# Designing a nanobody against CsgB

The target is CsgB, the minor curli subunit of Escherichia coli: ADRNRSHWSTSKTPSYTKSVSWQHHQSSFNQAAIIGQAGTNNSAQLRQGGSKLLAVVAQEGSSNRAKIDQTGDYNLAYIDQAGSANDASISQGAYGNTAMIIQKDSGNKANITQYGTQKTAIVVQRQSQMAIRVTQR

The starting nanobody, numbered sequentially along its chain like the target: DVQLVESGGGLVQPGGSLRLSCAASESDLSIFPMAWYRQGPGEQRELVAVITSRDITGYADSVKGRFTISRDNAKNMVYLLMSNLRPEDTAVYYCNRSELGPWGQGTQVTVSS

Folding the sequences together gives this model.
Amino acid sequence: ADRNRSHWSTSKTPSYTKSVSWQHHQSSFNQAAIIGQAGTNNSAQLRQGGSKLLAVVAQEGSSNRAKIDQTGDYNLAYIDQAGSANDASISQGAYGNTAMIIQKDSGNKANITQYGTQKTAIVVQRQSQMAIRVTQR
Amino acid sequence: DVQLVESGGGLVQPGGSLRLSCAASESDLSIFPMAWYRQGPGEQRELVAVITSRDITGYADSVKGRFTISRDNAKNMVYLLMSNLRPEDTAVYYCNRSELGPWGQGTQVTVSS
């Protein structure tokens, strides 16, 4: 029987010391979430509703915000933020999609939304105050 | 397209160790998450270990404490150190940028007395 389980994982690190938190994935996984945070006031919000989903968030620095919302099957989402006040959001549905947002420096904003199947989107922002929205149907 | 080449597999006795290597041609791996997968005889490919660009790692429960994923960005390499190997670790091992395909040829690890 198919059993969908939504996971909400919110992590906030208010100290100035490096910290890392992990959520272990299951073997032959339905859903796996890995969150690593170092620095202060970083925030990650993950929702996974479906099968064979992998979500990875790595945050280093301060006040970075990451949000991943996955439904469907065989979707992979990766957010890597190194800097301050970066904002990343990934929303995936359907089947076989890959989304990656890599942000360095400060004040960057990226939003990836994947409605279709077997889509790939990779956003790399290496300067400050860059903004992009990617929608794939 | 990135070509990924896995190496370092072989035949080893239970309890032994191997270090697998993953090299990329024509592409810089350093900004991407990297992962090792394995596929045993008659089995689906399963995720074994993940490493982020910030060296944050994760492992499948079946290998945690025995396997270590690492990367050397100066050499554009990713590694999987496997210790205390067991017969159930027998599989073809693949590395990938945590994306669905294309897959390399993989490297065979056989754990048998």

All structures and binding changes here are computed predictions, not measurements.

## The CDR1 proline and the CDR3 loop

Does the swap P33G make a stronger binder, a weaker one, or no difference? A much weaker one, by prediction. In the starting design, our first baseline, the CDR1 proline rests against the target's Y78 and M100. With glycine, no reliable bound arrangement emerges. Proline offers both a nonpolar ring and a stiff backbone, and losing either could be responsible.

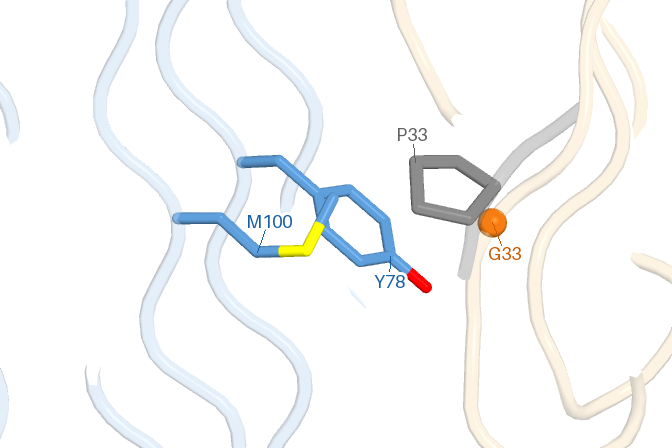
P33G beside the target's Y78 and M100, with the old side chain gray, the new one orange and target residues blue. In every panel, a dashed line is a polar contact in that particular model; a bond that most other predictions lack is treated as absent in the text.

Does L100R hurt or help binding? It is predicted to help. The CDR3 leucine only grazes the target's T98, whereas arginine lies against target loop residues G96 and Q118 and hydrogen-bonds to T120 and the Q118 backbone. A long side chain tipped with hydrogen-bond donors seems to suit this polar patch. The binder's R45 and V50 also gain contacts, and this candidate becomes the baseline.

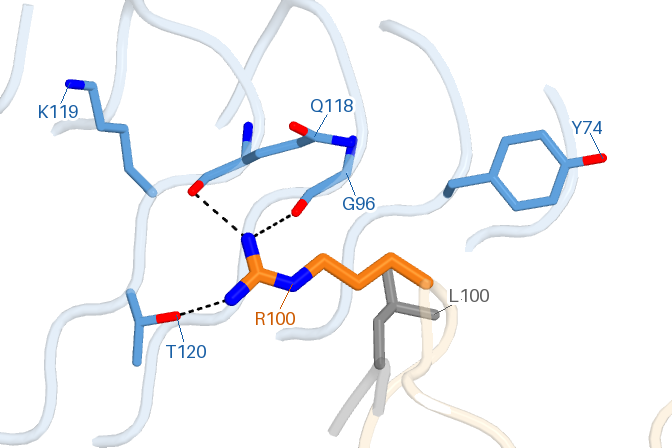
L100R with the target's G96, Q118 and T120.

Weaker or stronger: the binder with D28L, G58F and E99W together? Stronger, as modelled. Position 28 in CDR1 makes no lasting contact before or after. In CDR2, glycine 58 skims the target's V20, W22 and I34, while phenylalanine settles against I34. In CDR3, glutamate 99 meets the target's F29 and Y74, while tryptophan spreads across N30, K52, L53 and Y74.

The rings plausibly bury more surface, but the binder also repositions, and no single swap can take the credit. All three enter the baseline.

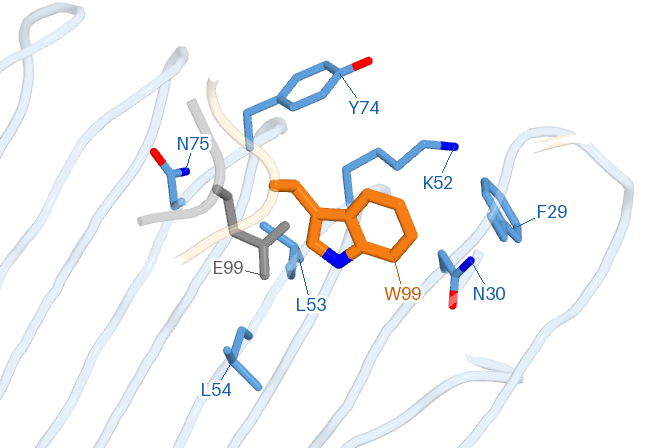
E99W among the target's F29, N30, K52, L53 and Y74.

After R97P, how well does the nanobody bind? Probably far less well than the baseline. This CDR3 arginine only brushes the target's L54 and L76, and proline still brushes L76. Yet the binder moves, and its W99 loses the target's L53. So little direct contact hardly explains the drop; proline may instead distort the backbone leading into the loop. R97 stays.

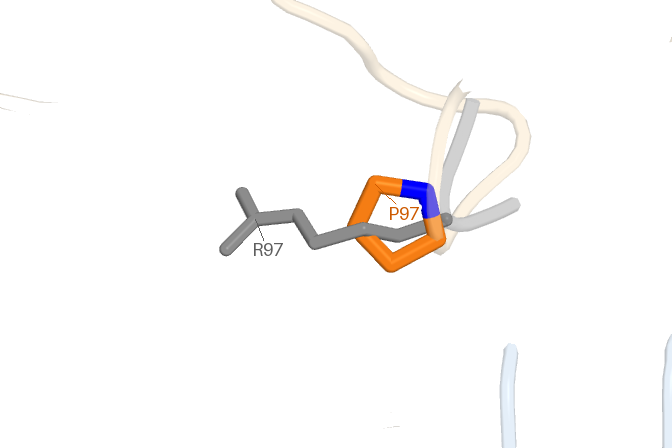
R97P, with no target residue near enough to be drawn.

## Around the target's Y78, Y74 and L76

Where does S53K belong: stronger binder, weaker binder, or no change? Weaker, the prediction says. The CDR2 serine hydrogen-bonds to the target's Y78 and D80, and its backbone also bonds to Y78. Lysine still touches Y78 but loses those bonds and forms no salt bridge with D80. A short hydroxyl apparently fits here better than a long charged chain, and serine is kept.

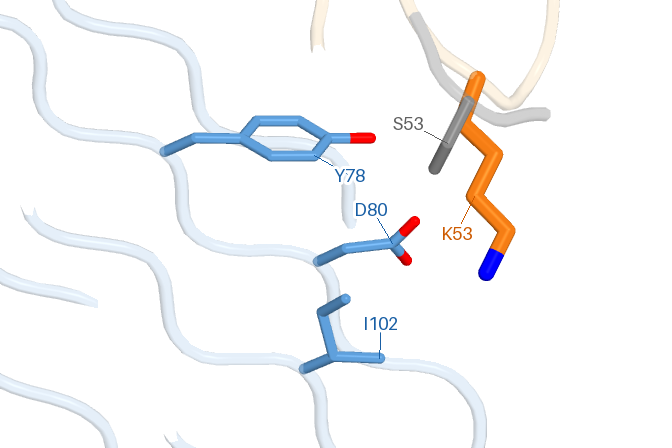
S53K near the target's Y78 and D80.

Is W99D a help or a hindrance? A large hindrance to predicted binding. The binder's tryptophan covers the target's N30, K52, L53 and Y74, but aspartate scarcely reaches K52 and Y74. The binder shifts, and its I31 leaves the target's M100. Even with a lysine nearby, negative charge seems a poor substitute for a broad ring. The baseline stands.

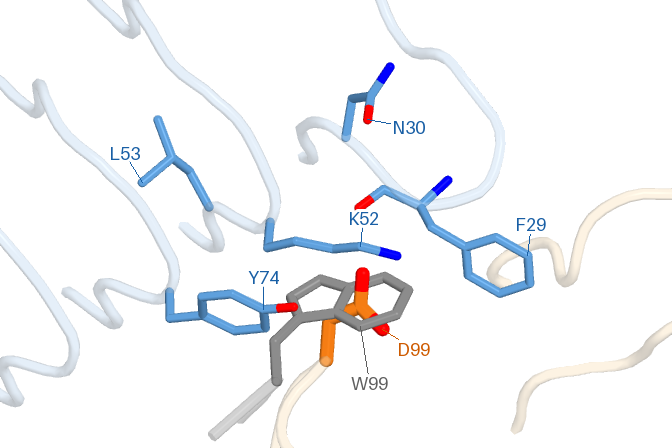
W99D with the target's N30, K52, L53 and Y74.

Is the candidate with F32Y weaker or stronger? Stronger, according to the prediction. The CDR1 phenylalanine touches the target's M100 and I122, while tyrosine touches only M100 in this structure. Elsewhere, the binder's F58 gains the target's G36. No hydrogen bond appears for the added hydroxyl, so the local contacts leave the gain unexplained. Y32 joins the baseline.

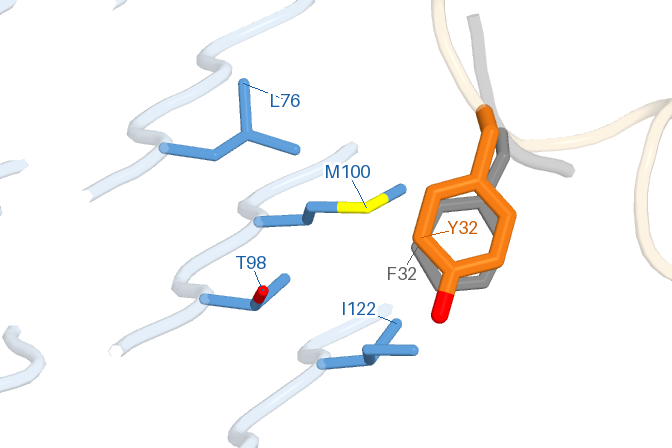
F32Y beside the target's M100 and I122.

How does binding fare after S98G? It is probably better than before. The CDR3 serine sits against the target's L76, whereas glycine only skims L54 and L76, and the binder's I56 picks up the target's Y16. Removing a hydroxyl beside leucines, or freeing the backbone, may let the binder settle more comfortably. This candidate is the new baseline.

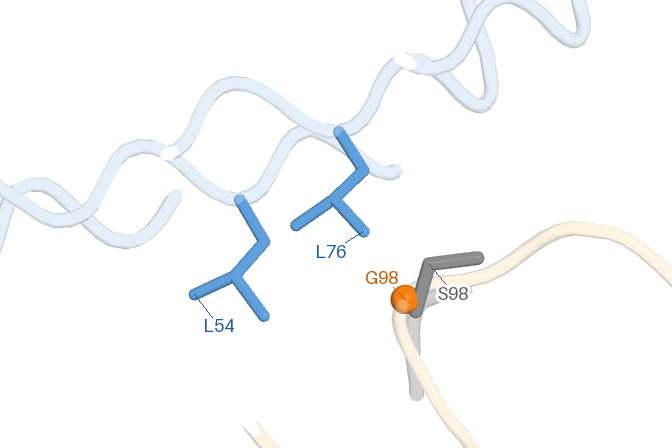
S98G next to the target's L54 and L76.

Do Y32F, P33L and W99I together give a stronger binder, a weaker one, or no change? A far weaker one is predicted. The binder's Y32 now touches the target's M100 and I122, and phenylalanine adds Y78 and I102. Leucine 33 meets the target's Y78, as proline does. Isoleucine 99 gives up the target's N30 but adds L54, N75 and L76.

Meanwhile, the binder's I31, I56 and T57 lose contacts, so a wider local reach need not mean a better interface. The blame cannot be divided among the swaps, and none is kept.

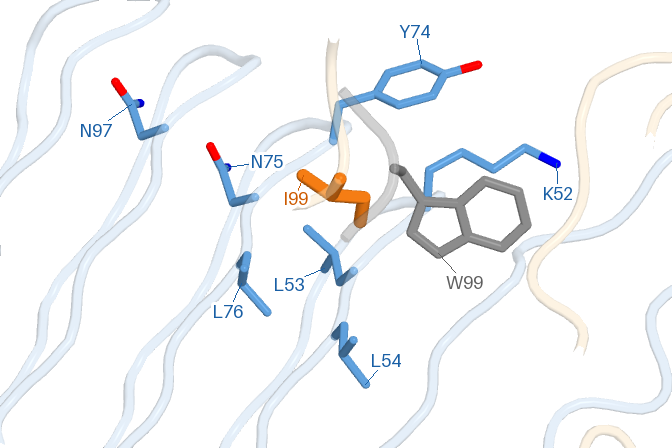
W99I among the target's K52, L53, L54, Y74 and L76.

## CDR2 and the neighboring loops

Do V50W, F58L and R100K, made at once, help or hurt? They hurt predicted binding badly. In CDR2, valine 50 touches the target's I34, but tryptophan meets L54, V56 and Y78 instead. The binder's F58, by now spanning the target's K18, V20, I34, I35 and G36, becomes a leucine touching I34 and L54. Lysine 100 finds no lasting partner, where arginine touches the target's Q118 and bonds to the G96 backbone.

The binder also repositions. Added bulk, a lost ring or a lost hydrogen bond could each contribute, and the baseline is unchanged.

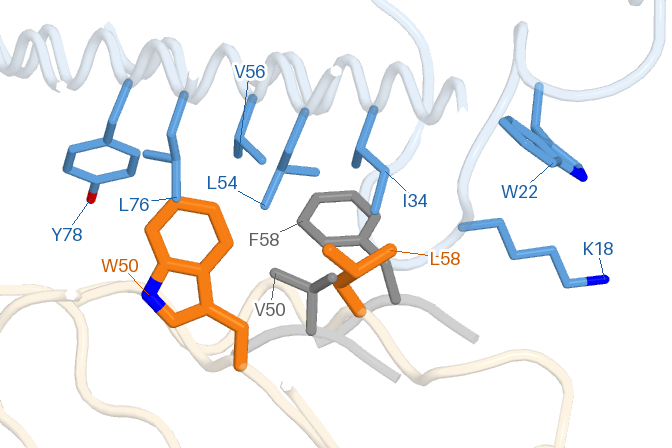
F58L and V50W with the target's K18, I34, L54, V56 and Y78.

Stronger or weaker with Y59I? Weaker, as computed. This CDR2 tyrosine lightly touches the target's V20 and W22, and isoleucine grazes only W22. The clearer losses lie elsewhere: the binder's I31, I56 and F58 let go of the target's I122, Y16 and G36, respectively. Tyrosine may therefore support the binding surface indirectly, and it stays.

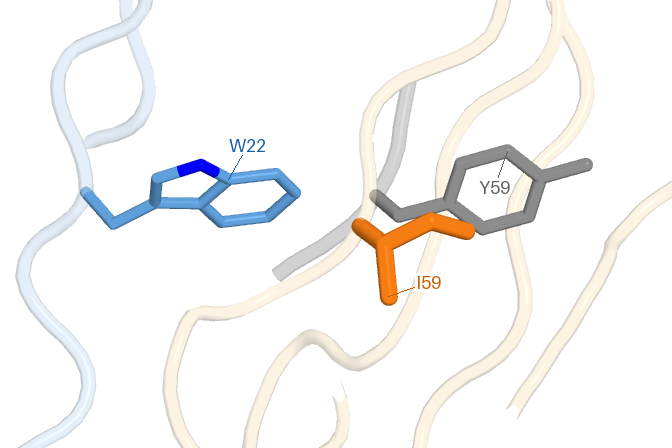
Y59I near the target's W22.

After P33S, how well does this candidate bind? Probably much less well than the baseline. The binder's proline leans on the target's Y78, and with serine the complex cannot be placed with any certainty. As with glycine, both the ring and the backbone restraint are gone, so a small side chain alone seems insufficient. Proline remains.

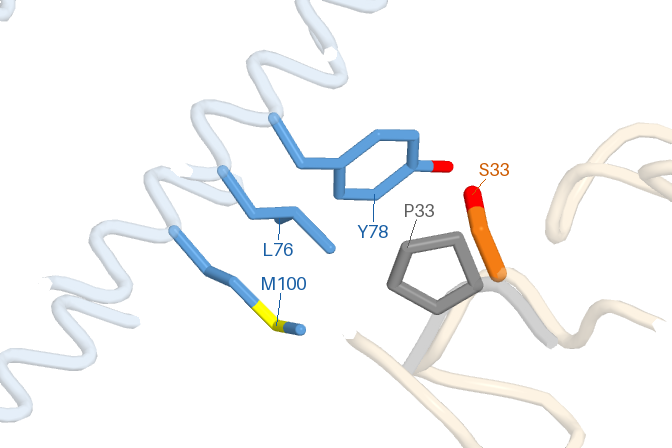
P33S with the target's L76, Y78 and M100.

Now that the baseline carries Y32 and G98, does W99D strengthen binding, weaken it, or leave it alone? It again weakens predicted binding greatly. Aspartate keeps the target's K52 but loses tryptophan's contacts with N30, L53 and Y74. The binder shifts, and its T57 and F58 release the target's K18. The preference for tryptophan holds in both backgrounds, and the swap is dropped.

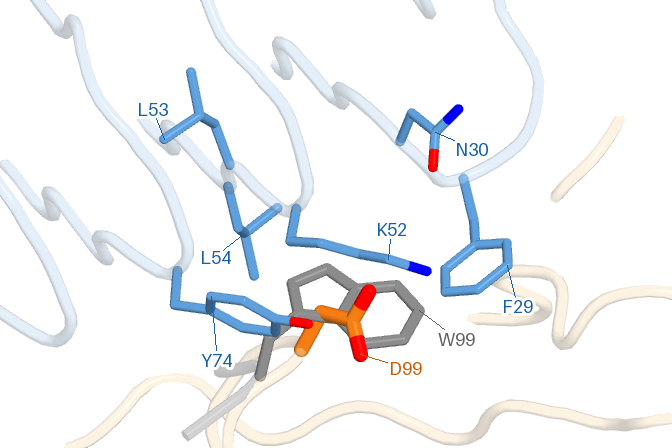
W99D beside the target's N30, K52, L53 and Y74.

Does T57A hurt or help? Neither: predicted binding is about the same. The CDR2 threonine hydrogen-bonds through its backbone to the target's K18, while alanine holds no consistent contact. That bond seems to contribute little, a reminder that hydrogen bonds differ in value. The baseline keeps T57.

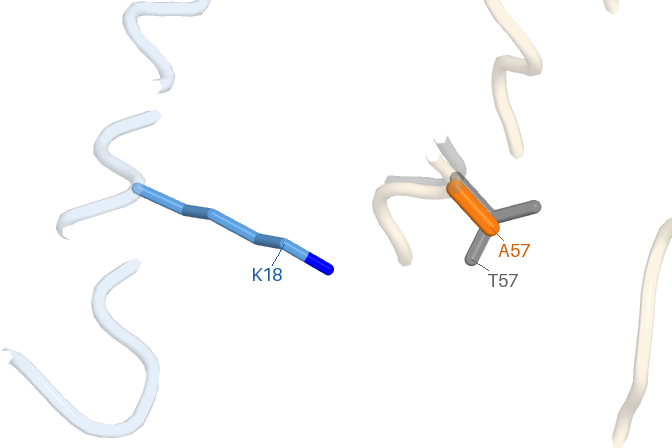
T57A and the target's K18.

## CDR3 and the wider contact face

Weaker or stronger: the nanobody with G98Y? Much weaker, by prediction. Where glycine just skims the target's L54 and L76, tyrosine presses against both and hydrogen-bonds to the N30 backbone. But the binder is displaced, with its I31 losing the target's I122, L47 losing W22, and S53 losing its backbone bond to Y78. Together with the serine result, this suggests little room at position 98. Glycine is retained.

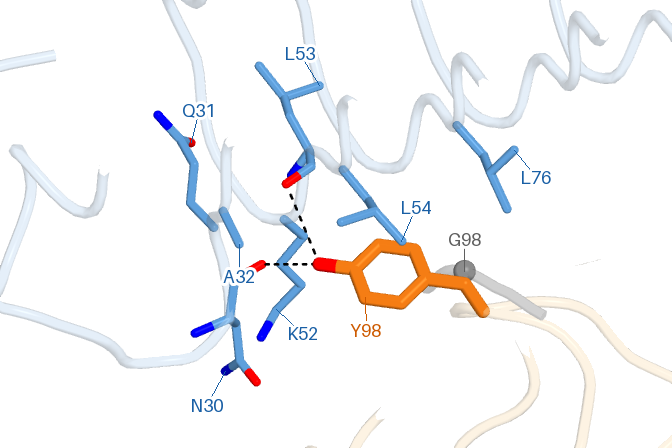
G98Y with the target's N30, L54 and L76.

How well does the binder hold after I31G, F58W and R100D? Probably far less well than before. In CDR1, isoleucine 31 lies against the target's M100 and I122, while glycine merely brushes Y78 and I102. Tryptophan 58 keeps the target's I34 but trades the rest of phenylalanine's patch for H24, Q26 and A32. Aspartate 100 touches the target's G96 without arginine's hydrogen bond or its Q118 contact.

The whole binder reseats. With nonpolar surface removed, a ring enlarged and a charge reversed at once, no one cause can be isolated. None of these swaps goes forward.

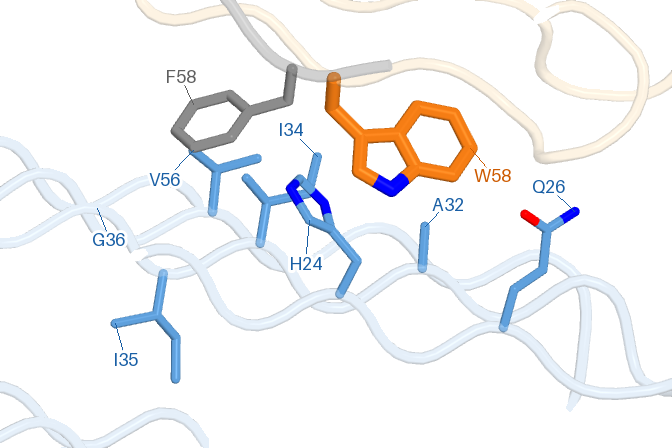
F58W among the target's H24, Q26, A32 and I34.

Is W99F a gain, a loss, or no change? A large loss in predicted binding. Phenylalanine leaves tryptophan's site on the target's N30, K52, L53 and Y74 for L54, V56 and L76. The binder's V50 also loses the target's I34, and its S53 loses the backbone bond to Y78. Being aromatic seems insufficient here; tryptophan's size and shape probably matter. W99 stays.

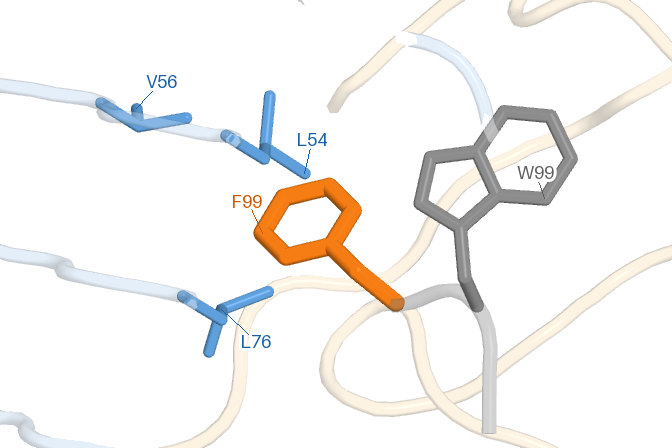
W99F with the target's L54, V56 and L76, the old binder laid onto the new pose.

## What CsgB wants from a binder

The best design is the baseline reached with S98G, carrying D28L, F32Y, G58F, S98G, E99W and L100R. It is predicted to bind far better than the start, through a confidently modelled interface.

Its sequence is: DVQLVESGGGLVQPGGSLRLSCAASESLLSIYPMAWYRQGPGEQRELVAVITSRDITFYADSVKGRFTISRDNAKNMVYLLMSNLRPEDTAVYYCNRGWRGPWGQGTQVTVSS

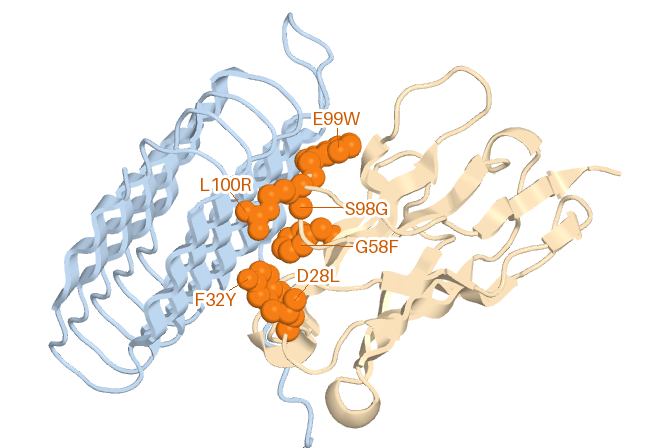
The final complex, with the target pale blue, the binder pale orange and side chains that differ from the start as orange spheres.

In CDR3, the predictions favor tryptophan at 99 across the target's N30, K52, L53 and Y74, arginine at 100 reaching the G96 and Q118 loops, and glycine at 98 beside L54 and L76. In CDR1, they favor proline at 33 against the target's Y78 and tyrosine at 32 by M100 and I122. The binder's I31 shares that nonpolar patch, though it is never varied alone.

In CDR2, they favor serine at 53, hydrogen-bonded to the target's Y78, and tyrosine at 59, while position 57 tolerates alanine. The binder's F58 covers the strands around the target's V20 and I34, and its R54 forms salt bridges with E60 and D80, but neither contribution is isolated.

The predictions argue against glycine or serine at binder position 33, lysine at 53, isoleucine at 59, proline at 97, tyrosine at 98, and aspartate or phenylalanine at 99. Above all, they discourage swaps that add local contacts while loosening the rest of the interface.